Mutating a nanobody against an ArnR1-like winged helix-turn-helix protein

The target was the ArnR1-like winged helix-turn-helix domain-containing protein of Peptococcaceae bacterium BRH_c8a.

Target sequence: MACINPDGTLTRPGRSILEAMRQPAPLNQVSTGSGVPLYRVRSVIRELLVAELAYADGELYQVTEKGIEKLDS

Starting nanobody, numbered sequentially along the chain: QVQLQESGGGLVQPGGSLRLSCAASGSTSSIFAMGWYRQVPGKERELVATIMDTGRTLFADSARGRFTISRGNAKNTVYLQMNNLKPEDTAVYYCWSESEGGGVRRTWGQGTQVTVSS

A model of the two together, with the target as the first chain:
Amino acid sequence: MACINPDGTLTRPGRSILEAMRQPAPLNQVSTGSGVPLYRVRSVIRELLVAELAYADGELYQVTEKGIEKLDS
Amino acid sequence: QVQLQESGGGLVQPGGSLRLSCAASGSTSSIFAMGWYRQVPGKERELVATIMDTGRTLFADSARGRFTISRGNAKNTVYLQMNNLKPEDTAVYYCWSESEGGGVRRTWGQGTQVTVSS
């Protein structure tokens, strides 16, 4: 499951996951909020972290300003 | 616990090519991503390219189509092939790695200078 298209835009799963972390959230809450199973959230969120669309603070994840810009485009 | 060593920087004319290398050592088994940032003095670091432990690659818009990123056979070395270089590519290029183990941890190399000038 990819969160980012080859052209740099968000996929539908990528969009749902970032929406679920507009406020700081642990992975299980991101899973329930996005409708994506937890094991897939775990692998997908790595992509968002490295693309700077999300960041981690301990066990909590949150969308970045870049991520918000992608959501609003 | 992870150490990163960059190499391959230098001076090149516009239109030229360079290949940067980054070797990771230490506690490398938990690394899930490696890649490159660059920084022009007085500006924030910007992401250039990333390769995931799955083999998936991600590129900044400025790099897409001109740069490629790959992993060596041992998977602890990452290469950035930079083609058709432009003066605006002049920057310090930093290797970085991201690892998991009690939280997400990012490690940076010391940087290697790339200068594109006639």
């Amino acid at each position: 499951m990819a969160c980012i298209n080859p052209d740099g835009t968000l996929t539908r799963p990528g969009r749902s996951i970032l929406e679920a972390m507009r406020q700081p959230a642990p992975l299980n809450q991101v899973s329930t909020g996005s409708g994506v199973p937890l094991y897939r959230v775990r692998s997908v969120i790595r992509e968002l972290l490295v693309a700077e669309l999300a960041y981690a603070d301990g066990e909590l994840y949150q969308v970045t300003e870049k991520g918000i810009e992608k959501l609003d485009s | 616990q992870v150490q990163l060593q960059e190499s391959g920087g230098g001076l090149v004319q516009p239109g030229g090519s360079l290949r940067l290398s980054c070797a990771a050592s230490g506690s490398t088994s938990s690394i899930f991503a490696m890649g490159w940032y660059r920084q022009v003095p007085g500006k924030e670091r910007e992401l250039v390219a990333t390769i995931m432990d799955t083999g998936r690659t991600l590129f900044a818009d400025s790099a897409r189509g001109r740069f490629t990123i790959s992993r060596g056979n041992a998977k602890n070395t990452v290469y950035l092939q930079m083609n058709n270089l432009k003066p605006e590519d002049t920057a310090v290029y930093y290797c970085w790695s991201e690892s998991e183990g009690g939280g997400v941890r990012r490690t940076w190399g010391q940087g290697t200078q790339v200068t594109v000038s006639s």

The structures and binding effects below, however plausible, were computed and not measured.

1. F32L/L58M/W96F changed binder residues that rested on the target's R46, E47 and V50, respectively. Binding was evaluated for this mutant and predicted to suffer. No reliable complex emerged, perhaps because the smaller side chains at 32 and 96 covered less of the target helix. The starting nanobody remained the working design.

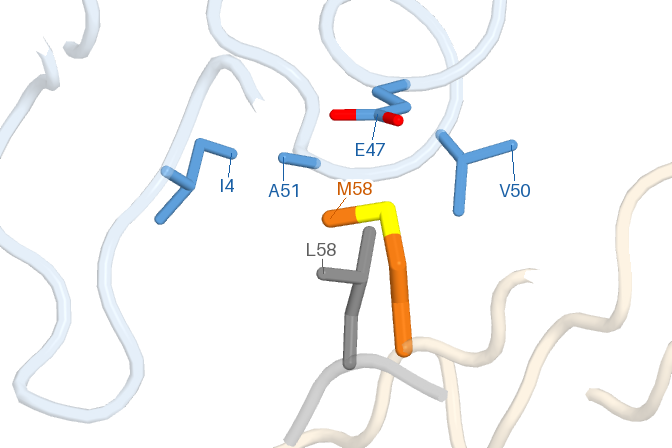
L58M near target I4, E47, V50 and A51, with the old side chain in gray, the new one in orange and target residues in blue. In every panel, a dashed line is a polar contact in that particular model; some don't hold up in repeat predictions, and the text doesn't count them.

2. In F32Q/M52Y/W96D/V104K, the original F32 lay against target R46, M52 against R46, E47 and V50, and W96 against V50, while V104 grazed L49. The mutations left the nanobody a weaker predicted binder, with no dependable pose. Polar and charged groups may have suited these packing sites poorly, and the mutant was dropped.

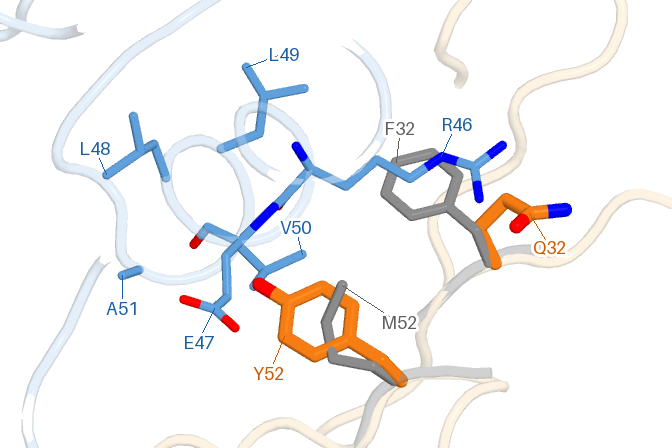
M52Y and F32Q, laid onto the earlier pose, beside target residues R46 to A51.

3. E98L replaced a CDR3 glutamate that only brushed target V50. The mutant was expected to bind more tightly than the working design. L98 packed against target L49 and V50, the binder's R106 gained hydrogen bonds to their backbone, and its R45 formed a salt bridge with target E52. Leucine probably suited this nonpolar patch better than a carboxylate, which is costly to strip of water. E98L was carried forward.

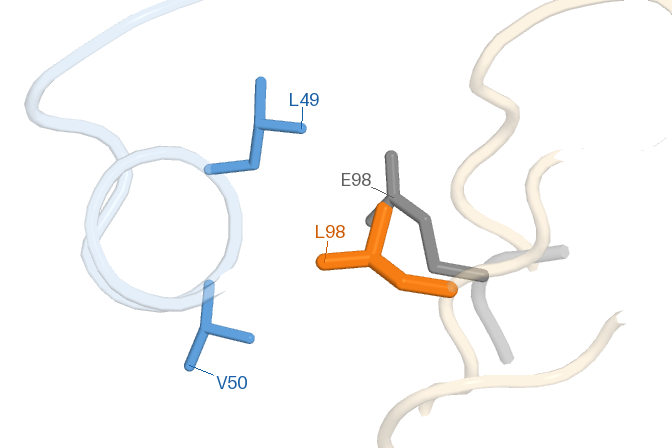
E98L beside target L49 and V50.

4. F32Y/A33V/R56Y/L58M altered F32, on target R46; A33, just reaching V50; R56, packed and salt-bridged against E47; and L58, now without a steady contact. Evaluation predicted that the mutations hurt binding severely, and they were discarded. Lost charge pairing or added bulk could have contributed, but no trustworthy pose was available to show which.

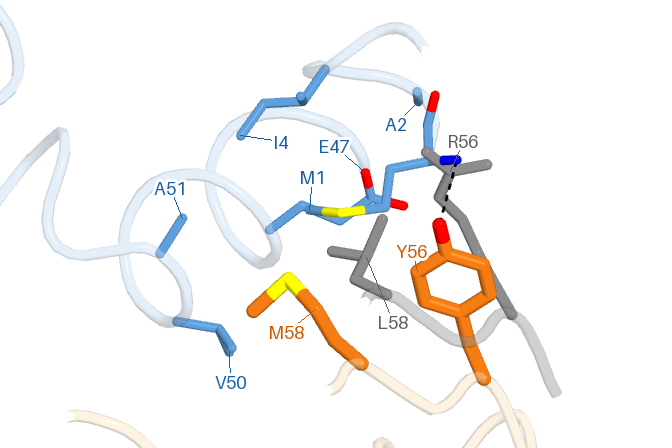
R56Y and L58M near target M1, I4, E47 and V50.

5. L98R put a charge in place of the leucine on target L49 and V50. It left the nanobody a weaker binder in the model. R98 hardly met either residue, the binder's V104 lost its packing on target L49 and A56, and its R45 lost the bridge to E52. New contacts elsewhere, including a salt bridge from binder D61 to target K70, apparently could not repay the lost nonpolar packing. Leucine stayed.

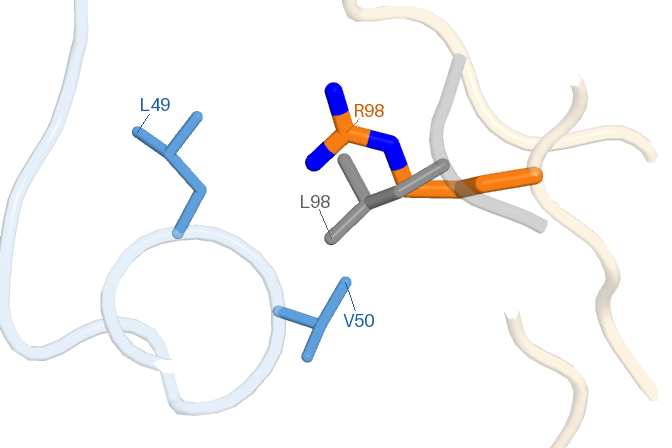
L98R beside target L49 and V50.

6. F32Y/D53E/L58V/F59H changed both F32, which packed on target R46, and D53, which paired with its charge; L58 and F59 had no stable contacts. This mutant was expected to bind less tightly than the working design and was not kept. Y32 and E53 preserved the interactions with R46, while the binder's R56 stopped packing on target E47. These contacts did not clearly explain the decline.

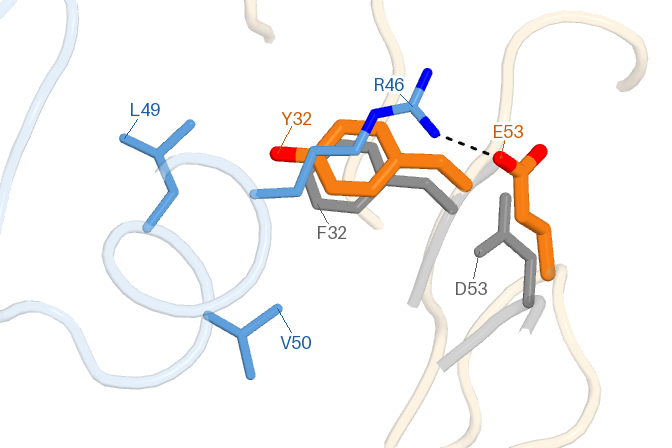
F32Y and D53E near target R46, L49 and V50.

7. L58F enlarged a CDR2 residue that had no lasting contact with the target. When evaluated, it was predicted to help binding. F58 packed against target M1 and E47, although the binder's R56 gave up its own packing on E47. The broad ring probably covered surface that leucine could not hold steadily, and it joined the working design.

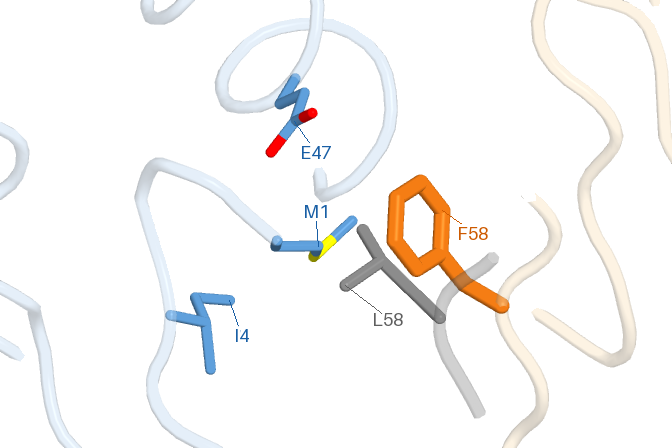
L58F near target M1, I4 and E47.

8. In M34I/R56M/G103I/R106E, neither M34 nor G103 had been in steady contact. R56 had lain on target M1 and salt-bridged E47, and R106 had hydrogen-bonded to the backbone of L49. The mutations left the nanobody a stronger predicted binder. M56 packed on target M1 and E47, and I103 reached G58, while I34 and E106 made no stable contact. The binder's Y37, M52 and F58 gained packing on target E52, E47 and V50, respectively, as W96 and L98 lost theirs on V50. Broader nonpolar contact may have outweighed the lost polar bonds, though no mutation could be credited alone. All four were retained.

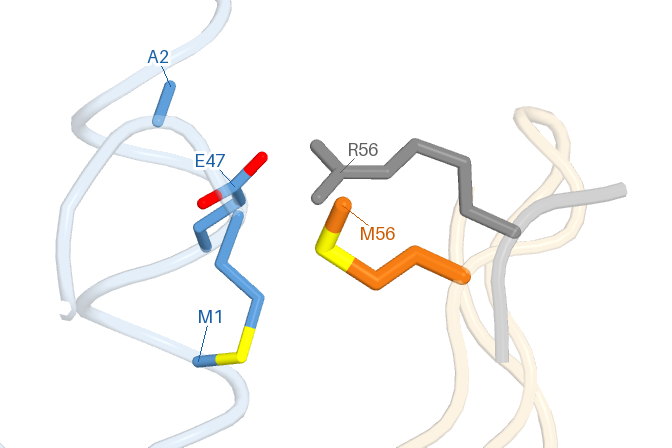
R56M near target M1, A2 and E47.

9. S29D/T57L/G101T changed one residue in each CDR, none in steady contact with the target. The mutant was expected to bind more tightly than the working design and replaced it. The new side chains made no steady contacts either, so the interface offered no explanation. An effect on loop shape was possible but not shown.

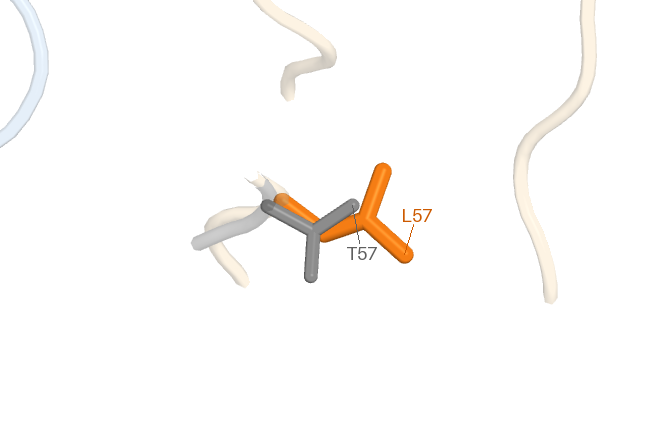
T57L, with no target residue close enough to be drawn.

10. F32Y/F58L/L98I/E100H replaced F32, on target R46; F58, now spanning M1, E47, V50 and A51; L98, on L49; and E100, salt-bridged to R42 and R46. Evaluation predicted serious harm to binding, and no credible complex formed. Removing both the ring at 58 and the acid at 100 was a plausible cause. The working design stood.

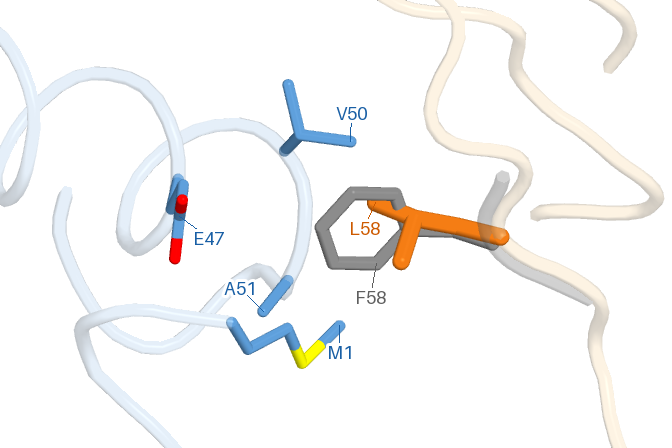
F58L, laid onto the earlier pose, near target M1, E47, V50 and A51.

11. L98Q exchanged the leucine on target L49 for an uncharged polar residue. It left the nanobody a weaker predicted binder and was rejected. Q98 only skimmed L49 and V50, suggesting that lack of charge was not enough and that this patch favored a nonpolar side chain.

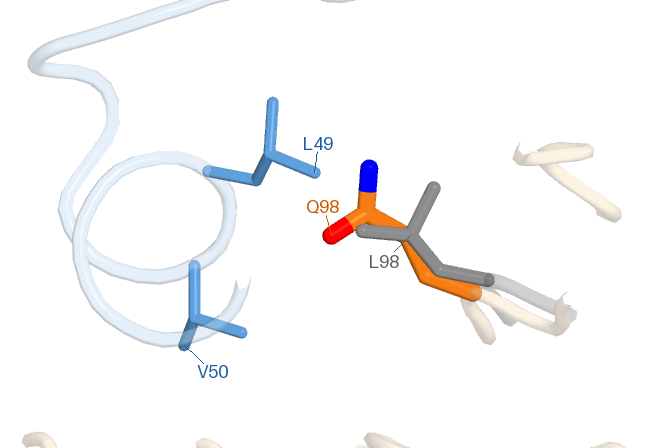
L98Q beside target L49 and V50.

12. F32H/E100D/V104H changed F32, on target R46; E100, paired with R42 and R46; and V104, nestled against L49, A56 and Y61. The mutant was expected to bind far less tightly than the working design. It adopted a different pose, with H32 and D100 meeting target R12 and H104 lacking a stable partner. The shorter acid and more polar histidines may have been unable to hold the original site. None was kept.

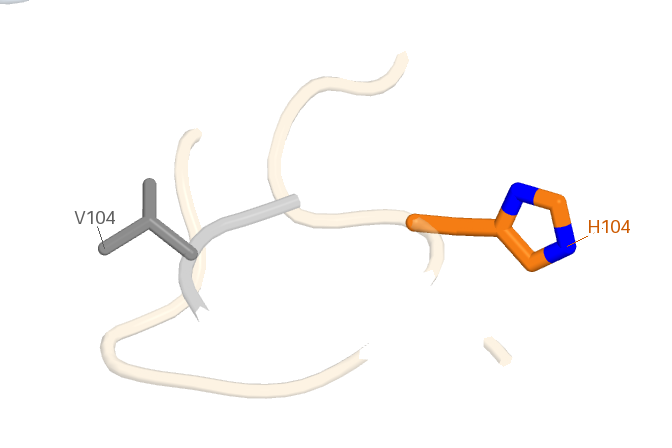
V104H with the two binders superimposed and no target residue close enough to be drawn.

13. In T50I/M56Y/L98V/V104Y, the binder's T50 had touched target V50, M56 had covered M1 and E47, L98 had met L49, and V104 had contacted L49, A56 and Y61. Evaluation predicted a large loss of binding, without a convincing pose. The larger side chains at 50, 56 and 104 might have crowded the interface, and the mutant was set aside.

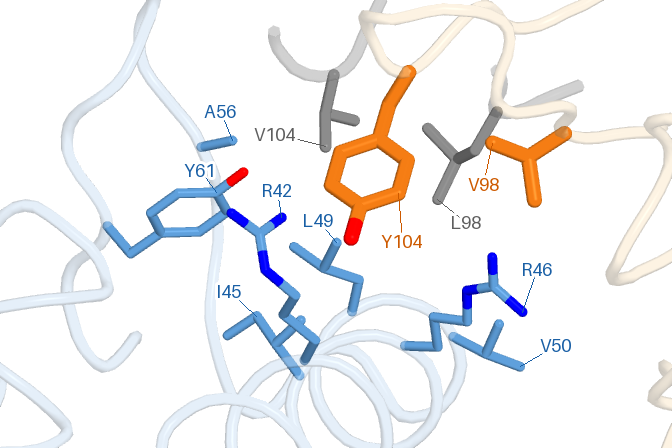
V104Y and L98V near target residues including R46, L49, V50, A56 and Y61.

14. L98V, tested alone, shortened the side chain resting on target L49. It left the nanobody a weaker binder by prediction. V98 lost L49 and only grazed V50, so the position seemed to need reach as well as nonpolar character. Leucine was again retained.

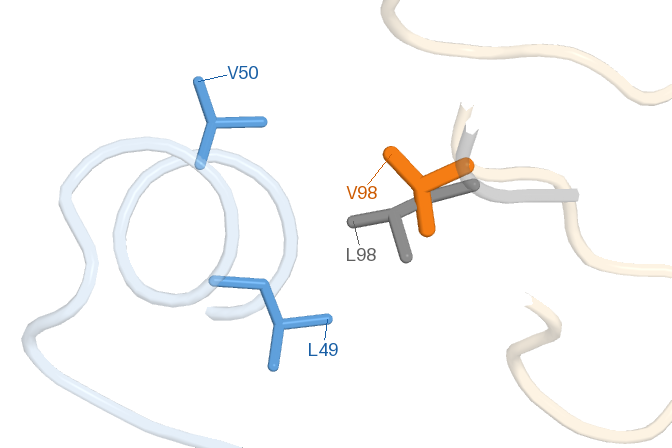
L98V beside target L49 and V50.

15. F58S/I103T/V104L altered F58, across target M1, E47, V50 and A51; I103, on G58 and E59; and V104, on L49, A56 and Y61. This mutant was expected to bind much less tightly than the working design. S58 scarcely reached V50, T103 had no steady contact, and L104 kept only L49. Thinner packing in both CDR2 and CDR3 was the likely reason, and the mutations were dropped.

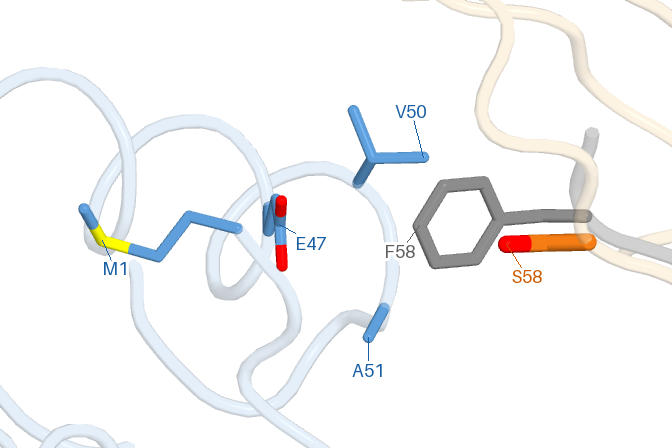
F58S near target M1, E47, V50 and A51.

16. M52Q/F58L/L98Y/V104N replaced M52, which lay across target R46, E47 and V50, along with F58 on the patch around E47, L98 on L49, and V104 on L49, A56 and Y61. Binding was evaluated and predicted to fall sharply, and no pose could be assigned with confidence. Polar amides at 52 and 104 and a smaller residue at 58 may together have undermined the packing. The working design was unchanged.

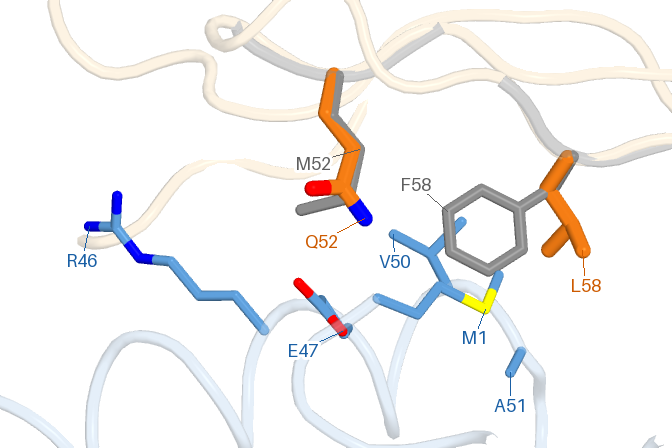
F58L and M52Q, laid onto the earlier pose, near target M1, R46, E47, V50 and A51.

The best design was mutant 9, which carried S29D/M34I/R56M/T57L/L58F/E98L/G101T/G103I/R106E. It had a confidently modelled interface and was predicted to bind far better than the starting nanobody.

Final sequence: QVQLQESGGGLVQPGGSLRLSCAASGSTDSIFAIGWYRQVPGKERELVATIMDTGMLFFADSARGRFTISRGNAKNTVYLQMNNLKPEDTAVYYCWSLSETGIVRETWGQGTQVTVSS

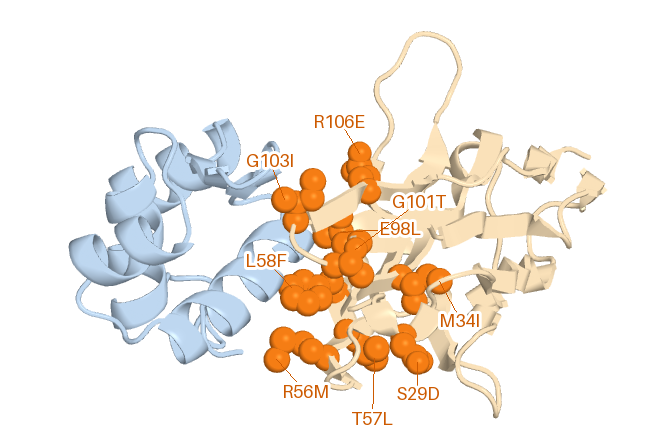
The final complex, with the target in pale blue, the binder in pale orange and side chains that differ from the start as orange spheres.

Overall, the predictions favored nonpolar coverage of the target helix from R46 to A51 and the surface beside it. Single mutations gave the clearest evidence: leucine at binder position 98, against target L49, and phenylalanine at 58, across M1, E47, V50 and A51. Support for the other positions came from modelled contacts and combined mutations. These favored an aromatic F32 on target R46, a small T50 on V50, flexible methionines at 52 and 56 around E47, a nonpolar I103 on the G58–E59 loop, and a compact V104 against L49, A56 and Y61. The binder's E100 supplied an acid long enough to pair with target R42 and R46, and its Y37 hydrogen-bonded to E52.

The predictions argued against charged, polar or shorter side chains at binder position 98. Less directly, they disfavored shrinking F58, replacing F32 or E100, and placing polar or bulky residues at 52 and 104.